The site on this anti-sigma factor antagonist from Mycobacteriaceae poses a problem of mixed chemistry. Its helices present leucines, valines and small side chains close to charges of both signs, so a binder must cover a greasy surface while accommodating a polar rim. The binder here is a nanobody, numbered sequentially along its chain, as is the target. All structures are computed, and each change in binding is a model's estimate rather than a measurement.

Target sequence: MDQRPPFPIVVGGRNNDCVISQEAIGRVVVVSVAGVLDMLTSPQLEAGIAEALQKGPSAVIIDLTDVNFLASAGMSALLAARDQVGPAIRFAVVADSPATSRPLTLVGLADVIGLHRTVSDARAAVEE

Starting nanobody: EVQLVESGGGLVQAGGSLRLSCVASGIDVSTHSLAWYRQPPGNERDWVATIVDDTISYADSVKGRFTVSRDNAKNTLYLQMNSLEPEDTATYYCWDFRSEIWGQGTLVTVSS

Predicted structure:
């Protein structure tokens, strides 16, 4: 009881499918994640970011719009992604659902990761 | 093995100050993303503050009264709590996002 994580533990059917895709829009690379972001799928995100960085972008946006489950390990993966991108490249995250943006906000990560509701808003922020 | 140990809690009168410490082992405080949480008696854990690199975020209820800092040489995270109110009474925990480890907690009681 007293050693619980700071956010709810979701128990239920797990979908191991995780799809990472990316699209370059100008000098911004949008890396889209669909499905589940957890300990099992976070290496796919890491690999996708490494590929995006080889394109020499000015910014990387992680789009979680189609993520239906974000585990605590998924939040760690987002922080690791921010570190991987580094301070010279702009970083933002897109999330707008109870499964994603709410837990990120509740644990104080929204400002740190540059959380926005839409890709359009994230692009406006990182292109300034 | 990863361990976080909180200390510095105690009984303090309203308006007073306390500094909490979270001593880490098995991880490097300088490179990890860390947070303070608190659990008021009979309630759920509430987020207090998060530190990632040089960025610190605070819950609205503690902004301006609480300050987070690190001492990398001592591998320690601090929470300086000023202008304490009875509503700040809680067990305070530190949390590491990477290892997903909690400390054991330190009790703060603020009396009027």
């Amino acid at each position: 009881m007293d050693q619980r994580p700071p956010f709810p533990i979701v128990v239920g059917g797990r979908n191991n499918d995780c799809v990472i895709s990316q699209e370059a829009i100008g000098r911004v690379v949008v890396v889209s994640v669909a499905g589940v972001l957890d300990m099992l799928t976070s290496p796919q995100l890491e690999a996708g970011i490494a590929e995006a960085l080889q394109k020499g972008p000015s910014a990387v946006i992680i789009d979680l719009t189609d993520v239906n489950f974000l585990a605590s390990a998924g939040m760690s993966a987002l922080l690791a992604a921010r570190d991987q991108v580094g301070p010279a490249i702009r970083f933002a995250v897109v999330a707008d659902s109870p499964a994603t943006s709410r837990p990120l906000t509740l644990v104080g990560l929204a400002d740190v990761i540059g959380l926005h509701r839409t890709v359009s808003d994230a692009r406006a922020a990182v292109e300034e | 093995e990863v361990q976080l140990v909180e200390s510095g809690g105690g009984l303090v009168q309203a308006g007073g100050s306390l500094r909490l410490s979270c001593v880490a082992s098995g991880i490097d405080v300088s490179t990890h993303s860390l947070a303070w949480y608190r659990q008021p008696p009979g309630n759920e854990r509430d987020w207090v503050a998060t530190i990632v690199d040089d960025t610190i975020s605070y819950a609205d209820s503690v902004k301006g009264r609480f300050t987070v800092s690190r001492d990398n040489a001592k591998n320690t995270l601090y929470l300086q709590m000023n202008s304490l109110e009875p509503e700040d009474t809680a067990t305070y925990y530190c949390w590491d996002f990477r290892s997903e480890i909690w400390g054991q907690g330190t009790l703060v009681t603020v009396s009027s």

In the starting model, the binder's Phe97 in CDR3 rests against target Leu79, Val107 and Leu109, while framework Trp47 covers target Leu106, Val107 and Gly108. CDR2 reaches target Val112 and Arg82, and other binder residues meet the target's N-terminal stretch. Each mutant is compared with the parent, meaning the best design so far.

T50Q is predicted to reduce affinity. The binder's Thr50, in CDR2, hydrogen-bonds to the backbone of target Val107, whereas the mutant has no reliable docking. Glutamine can also donate a hydrogen bond, but it may be too long for this spacing.

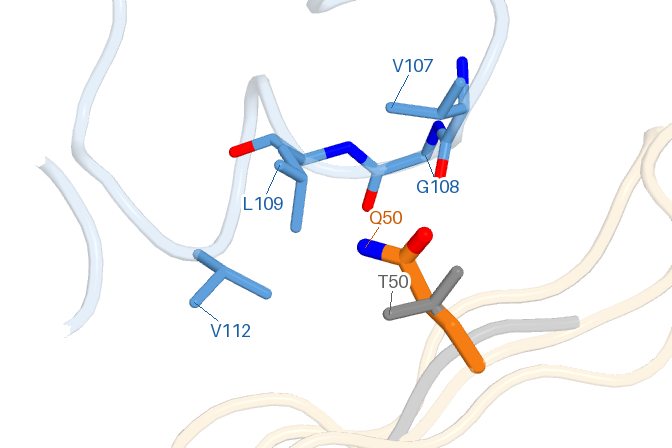
T50Q laid onto the parent's pose near target Val107, Gly108, Leu109 and Val112, with the old side chain gray, the new one orange and target residues blue. These views use one predicted model apiece and draw its polar contacts as dashes; the text counts only contacts that most of the models share.

The modeled complex suggests that R98T loosens binding. The binder's Arg98, in CDR3, only grazes target Ser76 and Asp83, yet with threonine the pose becomes uncertain. Such light contacts explain little, though a positive charge near Asp83 may matter.

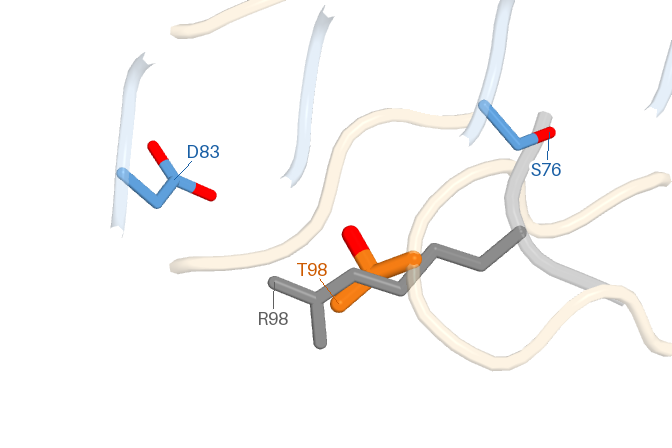
R98T beside target Ser76 and Asp83.

Introducing S57Y lowers the expected affinity. The binder's Ser57, in CDR2, sits at the edge of contact with target Gly108, Asp111 and Val112. The tyrosine mutant cannot be placed with confidence, perhaps because the ring needs more room than this rim offers.

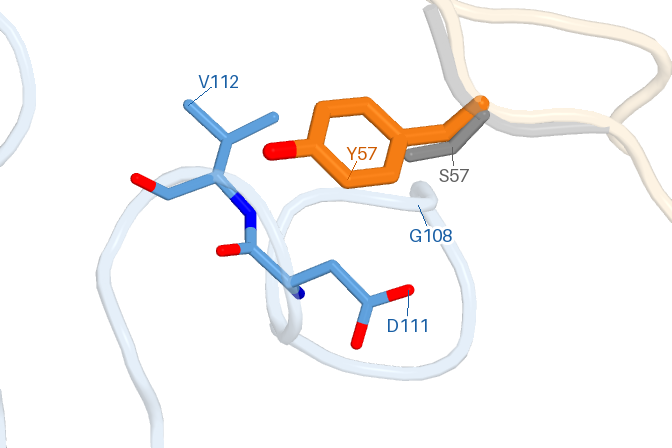
S57Y laid onto the parent's pose near target Gly108, Asp111 and Val112.

D53R is a predicted setback. The binder's Asp53, in CDR2, forms a salt bridge with target Arg82, although it also lies near the like-charged Asp83. Reversing the charge leaves no dependable pose, suggesting that pairing with Arg82 outweighs the repulsion from Asp83.

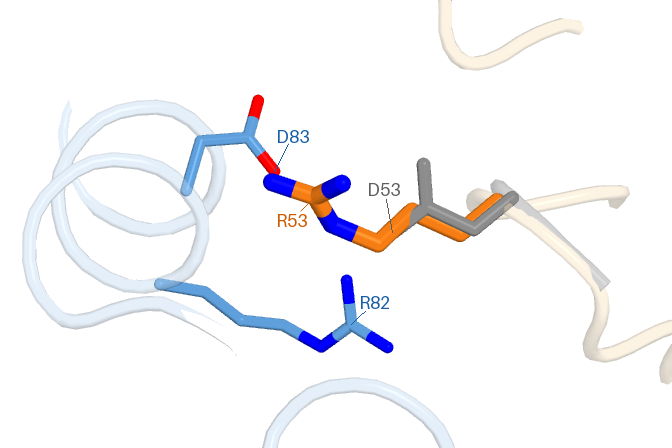
D53R laid onto the parent's pose near target Arg82 and Asp83.

For W95I, the computed call is worse. The binder's Trp95, at the base of CDR3, lies against target Pro6, and isoleucine leaves the docking unresolved. A branched aliphatic group may be a poor substitute for a flat ring here.

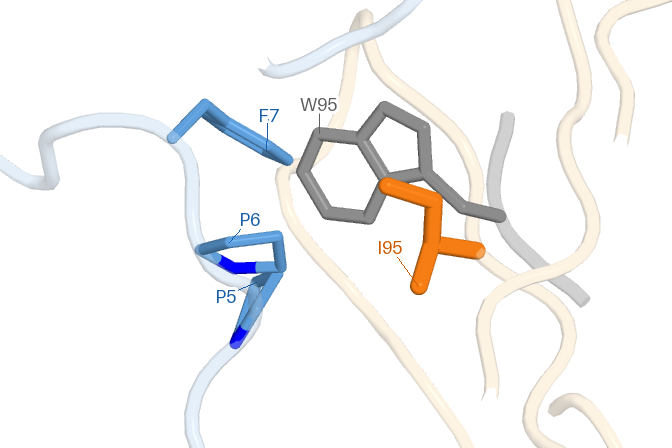
W95I with target Pro5, Pro6 and Phe7.

Against the parent, V52W loses on predicted affinity. The binder's Val52, in CDR2, makes a compact hydrophobic contact with target Val112. No convincing pose emerges with tryptophan, whose bulk plausibly crowds the neighboring helices.

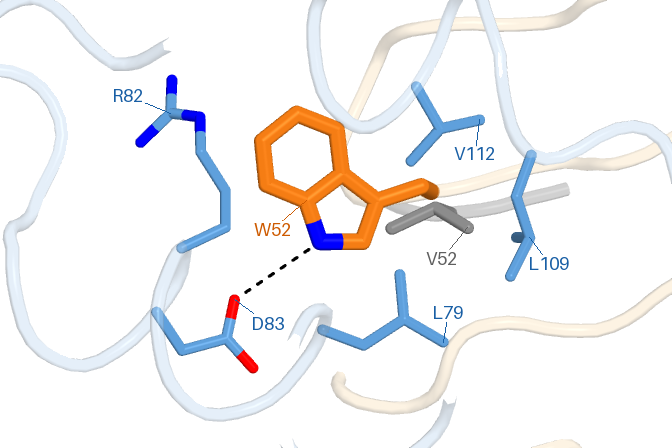
V52W among target Leu79, Arg82, Asp83, Leu109 and Val112.

S57N and F97W together are predicted to enhance affinity. Where serine hardly reached the target, the binder's Asn57 packs against Gly108 and hydrogen-bonds to both its backbone and Asp111. Trp97 keeps phenylalanine's contacts with target Leu79, Val107 and Leu109 and its backbone hydrogen bond to Ser76, while adding packing against Met75 and Ser76. The binder's Glu100 also settles against Ser76. A small amide seems suited to the rim and a broader ring to the hydrophobic patch, but their contributions cannot be separated. Both edits enter the parent.

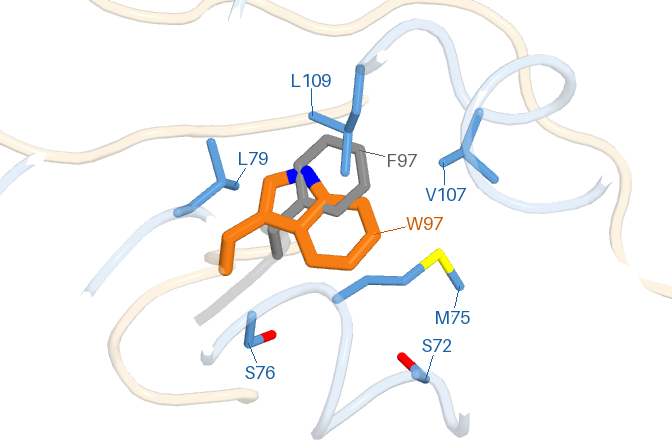
F97W with target Ser72, Met75, Ser76, Leu79, Val107 and Leu109.

The model suggests that W95F tightens binding. In this parent, the binder's Trp95 merely brushes target Ser72 and Ser76, and phenylalanine brushes only Ser72. The gains appear elsewhere: binder Arg98 forms a salt bridge with target Asp83, and binder Glu100 hydrogen-bonds to the backbone of target Ala73. A smaller ring may let CDR3 settle while keeping the flat shape that isoleucine lacks. The edit is retained.

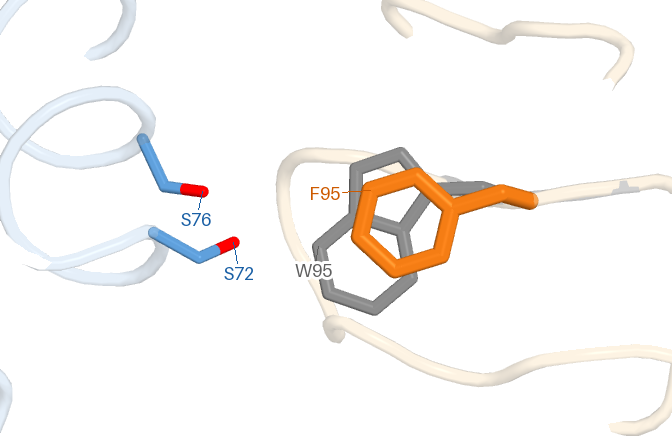
W95F near target Ser72 and Ser76.

Introducing E100L raises the computed affinity. The binder's Glu100, in CDR3, hydrogen-bonds to target Ser72 and the Ala73 backbone and packs against Ala73. Leucine gives up those bonds and lies against both residues. Binder Trp97 gains contact with Ser72, while binder Val52 loses contact with target Leu79. Covering this small, uncharged surface with leucine probably avoids the cost of stripping water from a carboxylate. Leu100 is carried forward.

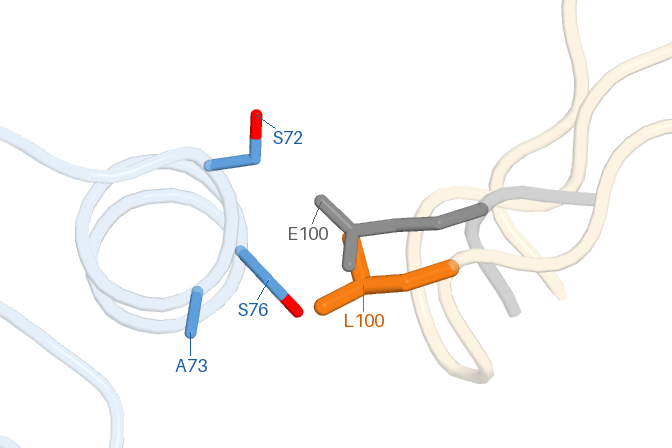
E100L beside target Ser72, Ala73 and Ser76.

D53R, now on the updated parent, is a predicted setback. The binder's Asp53 still pairs with target Arg82, whereas arginine only skims Arg82, Asp83 and Pro87. It forms no replacement bridge with Asp83, so the lost ion pair is the likely cause.

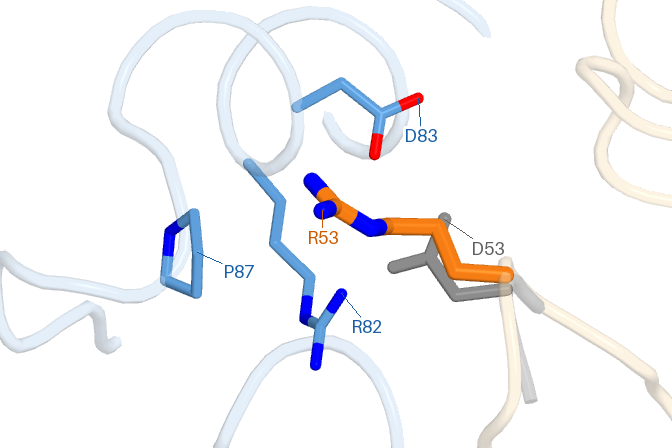
D53R with target Arg82, Asp83 and Pro87.

For W97H with L100Y, the predicted call is far worse. In the parent, binder Trp97 spans target Ser72, Met75, Ser76, Leu79, Val107 and Leu109, and binder Leu100 covers Ser72 and Ala73. The double mutant has no trustworthy pose. Histidine is smaller and more polar than tryptophan, but this mutant alone cannot apportion the loss.

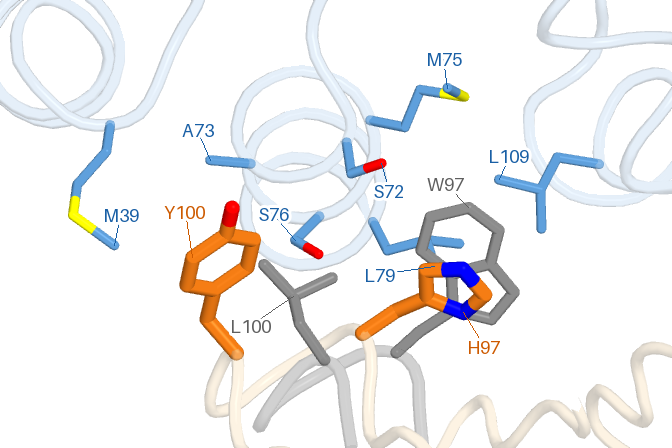
W97H and L100Y with target Met39, Ser72, Ala73, Met75, Ser76, Leu79 and Leu109.

L100Y alone loses to the parent on modeled affinity. Tyrosine keeps leucine's contacts with target Ser72 and Ala73 and adds Met39, but binder Trp97 loses its contact with Ser72. The ring may disturb its neighbor's fit. This loss is milder than the double mutant's, which implicates W97H in the difference.

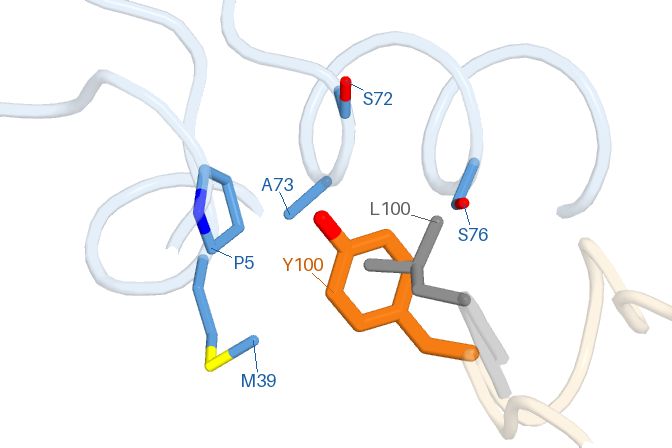
L100Y near target Met39, Ser72, Ala73 and Ser76.

L100N is predicted to reduce affinity sharply. Leucine's packing on target Ser72 and Ala73 gives way to faint contact with Ser72 and Ser76, and binder Trp97 again loses Ser72. Asparagine is close to leucine in size, so its polarity is the likelier problem.

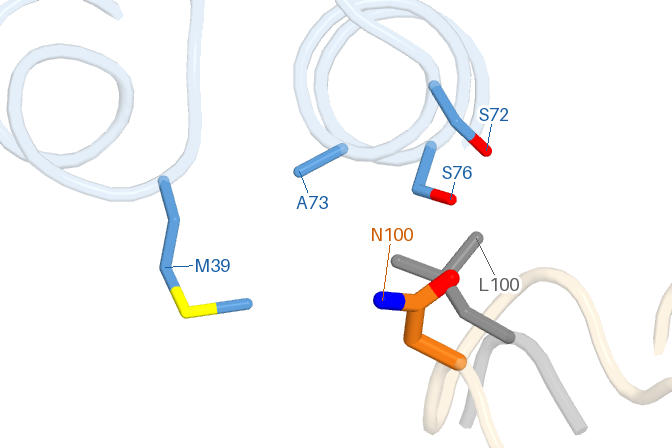
L100N near target Met39, Ser72, Ala73 and Ser76.

The modeled complex suggests that S33D leaves binding about the same. The binder's Ser33, in CDR1, scarcely reaches target Leu79. Aspartate puts a negative charge near target Asp83, which might be expected to hurt, and the contacts do not explain why it is tolerated. The parent keeps serine.

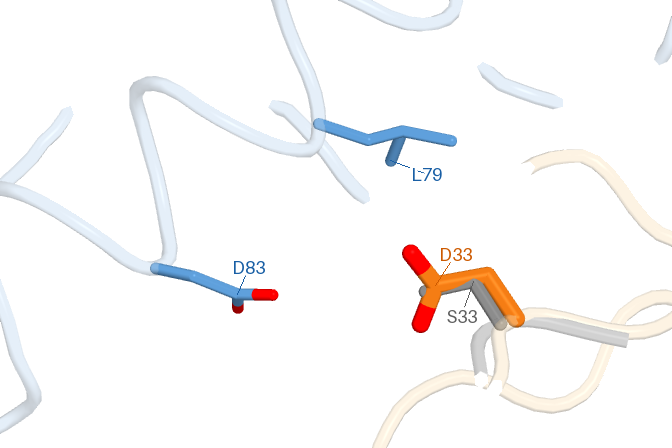
S33D beside target Leu79 and Asp83.

Introducing F95H and L100A greatly lowers the expected affinity. Neither phenylalanine nor histidine at binder position 95 touches the target consistently, and alanine loses leucine's hold on target Ser72 and Ala73. The pose shifts, and binder Trp97 lets go of Ser72. Lost hydrophobic cover and a more polar CDR3 base could each contribute, and neither edit is tested alone.

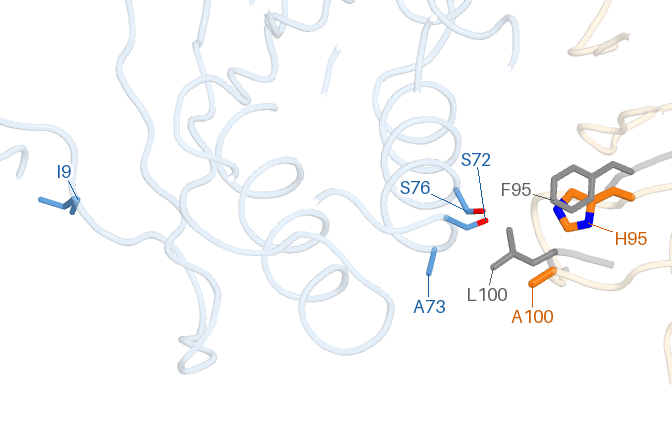
L100A and F95H with target Ile9, Ser72, Ala73 and Ser76.

S33P is a predicted improvement. Serine's marginal contact with target Leu79 becomes real packing with proline. The nonpolar ring suits a leucine partner and may also stiffen CDR1. Pro33 joins the parent.

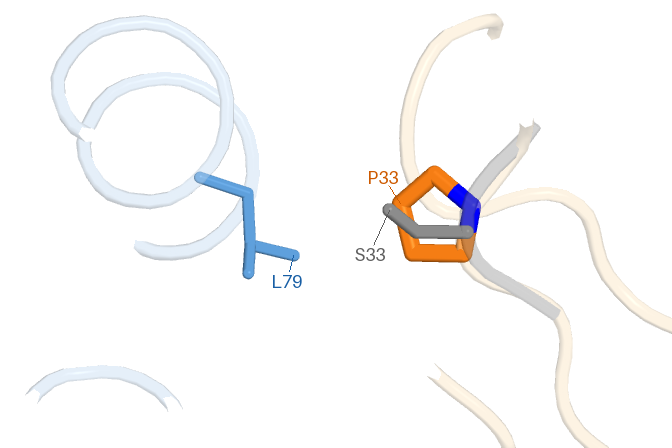
S33P beside target Leu79.

For L100M, the computed call is no real difference. In this parent, binder Leu100 touches target Met39, Ser72, Ala73 and Ser76, and methionine keeps all but Met39. Another medium-sized hydrophobic side chain apparently serves about as well, and leucine stays.

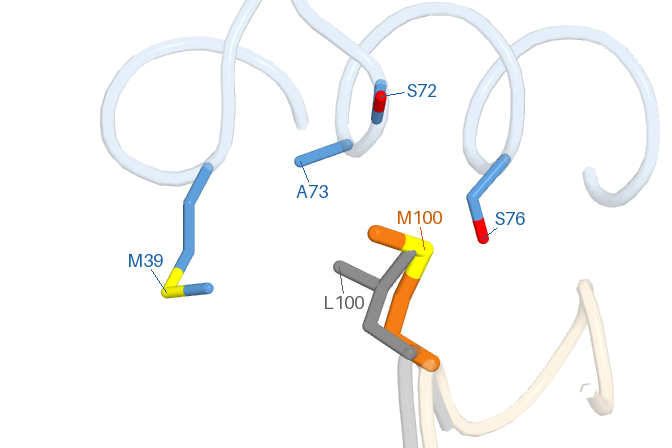
L100M with target Met39, Ser72, Ala73 and Ser76.

The best design overall carries S33P, S57N, W95F, F97W and E100L. It has a confidently modeled interface and is predicted to bind far better than the starting nanobody.

Final sequence: EVQLVESGGGLVQAGGSLRLSCVASGIDVSTHPLAWYRQPPGNERDWVATIVDDTINYADSVKGRFTVSRDNAKNTLYLQMNSLEPEDTATYYCFDWRSLIWGQGTLVTVSS

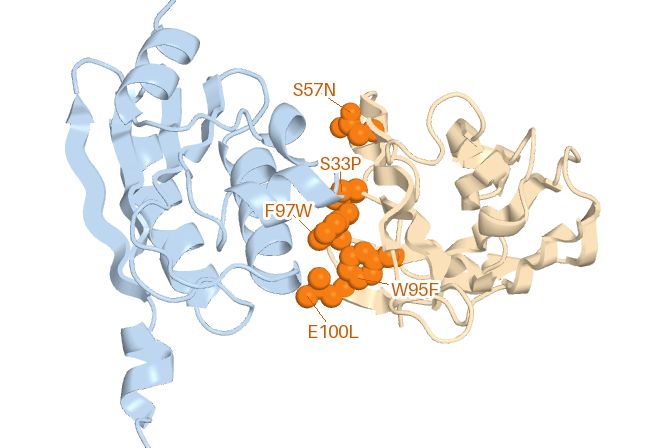
The whole final complex, with the target pale blue, the binder pale orange and side chains that differ from the start as orange spheres.

The predictions favor a hydrophobic center built around a large aromatic at binder position 97, covering target Met75, Leu79, Val107 and Leu109. Binder Pro33 adds to the cover on Leu79, and binder Trp47, never varied, lies across target Leu106 to Gly108. Binder position 100 calls for leucine or methionine over target Ser72 and Ala73, while position 95 does best with phenylalanine despite making little direct contact.

Around the rim, the predictions favor compact side chains and matched charges. Binder Thr50 bonds to the target's Val107 backbone, Val52 rests on target Val112, and Asn57 bonds to target Gly108 and Asp111. Binder Asp53 pairs with target Arg82, and binder Arg98 with target Asp83. They argue against longer or bulkier replacements at binder positions 50 and 52, tyrosine at 57, charge reversal at 53, loss of the arginine at 98, and polar or aromatic side chains at 100.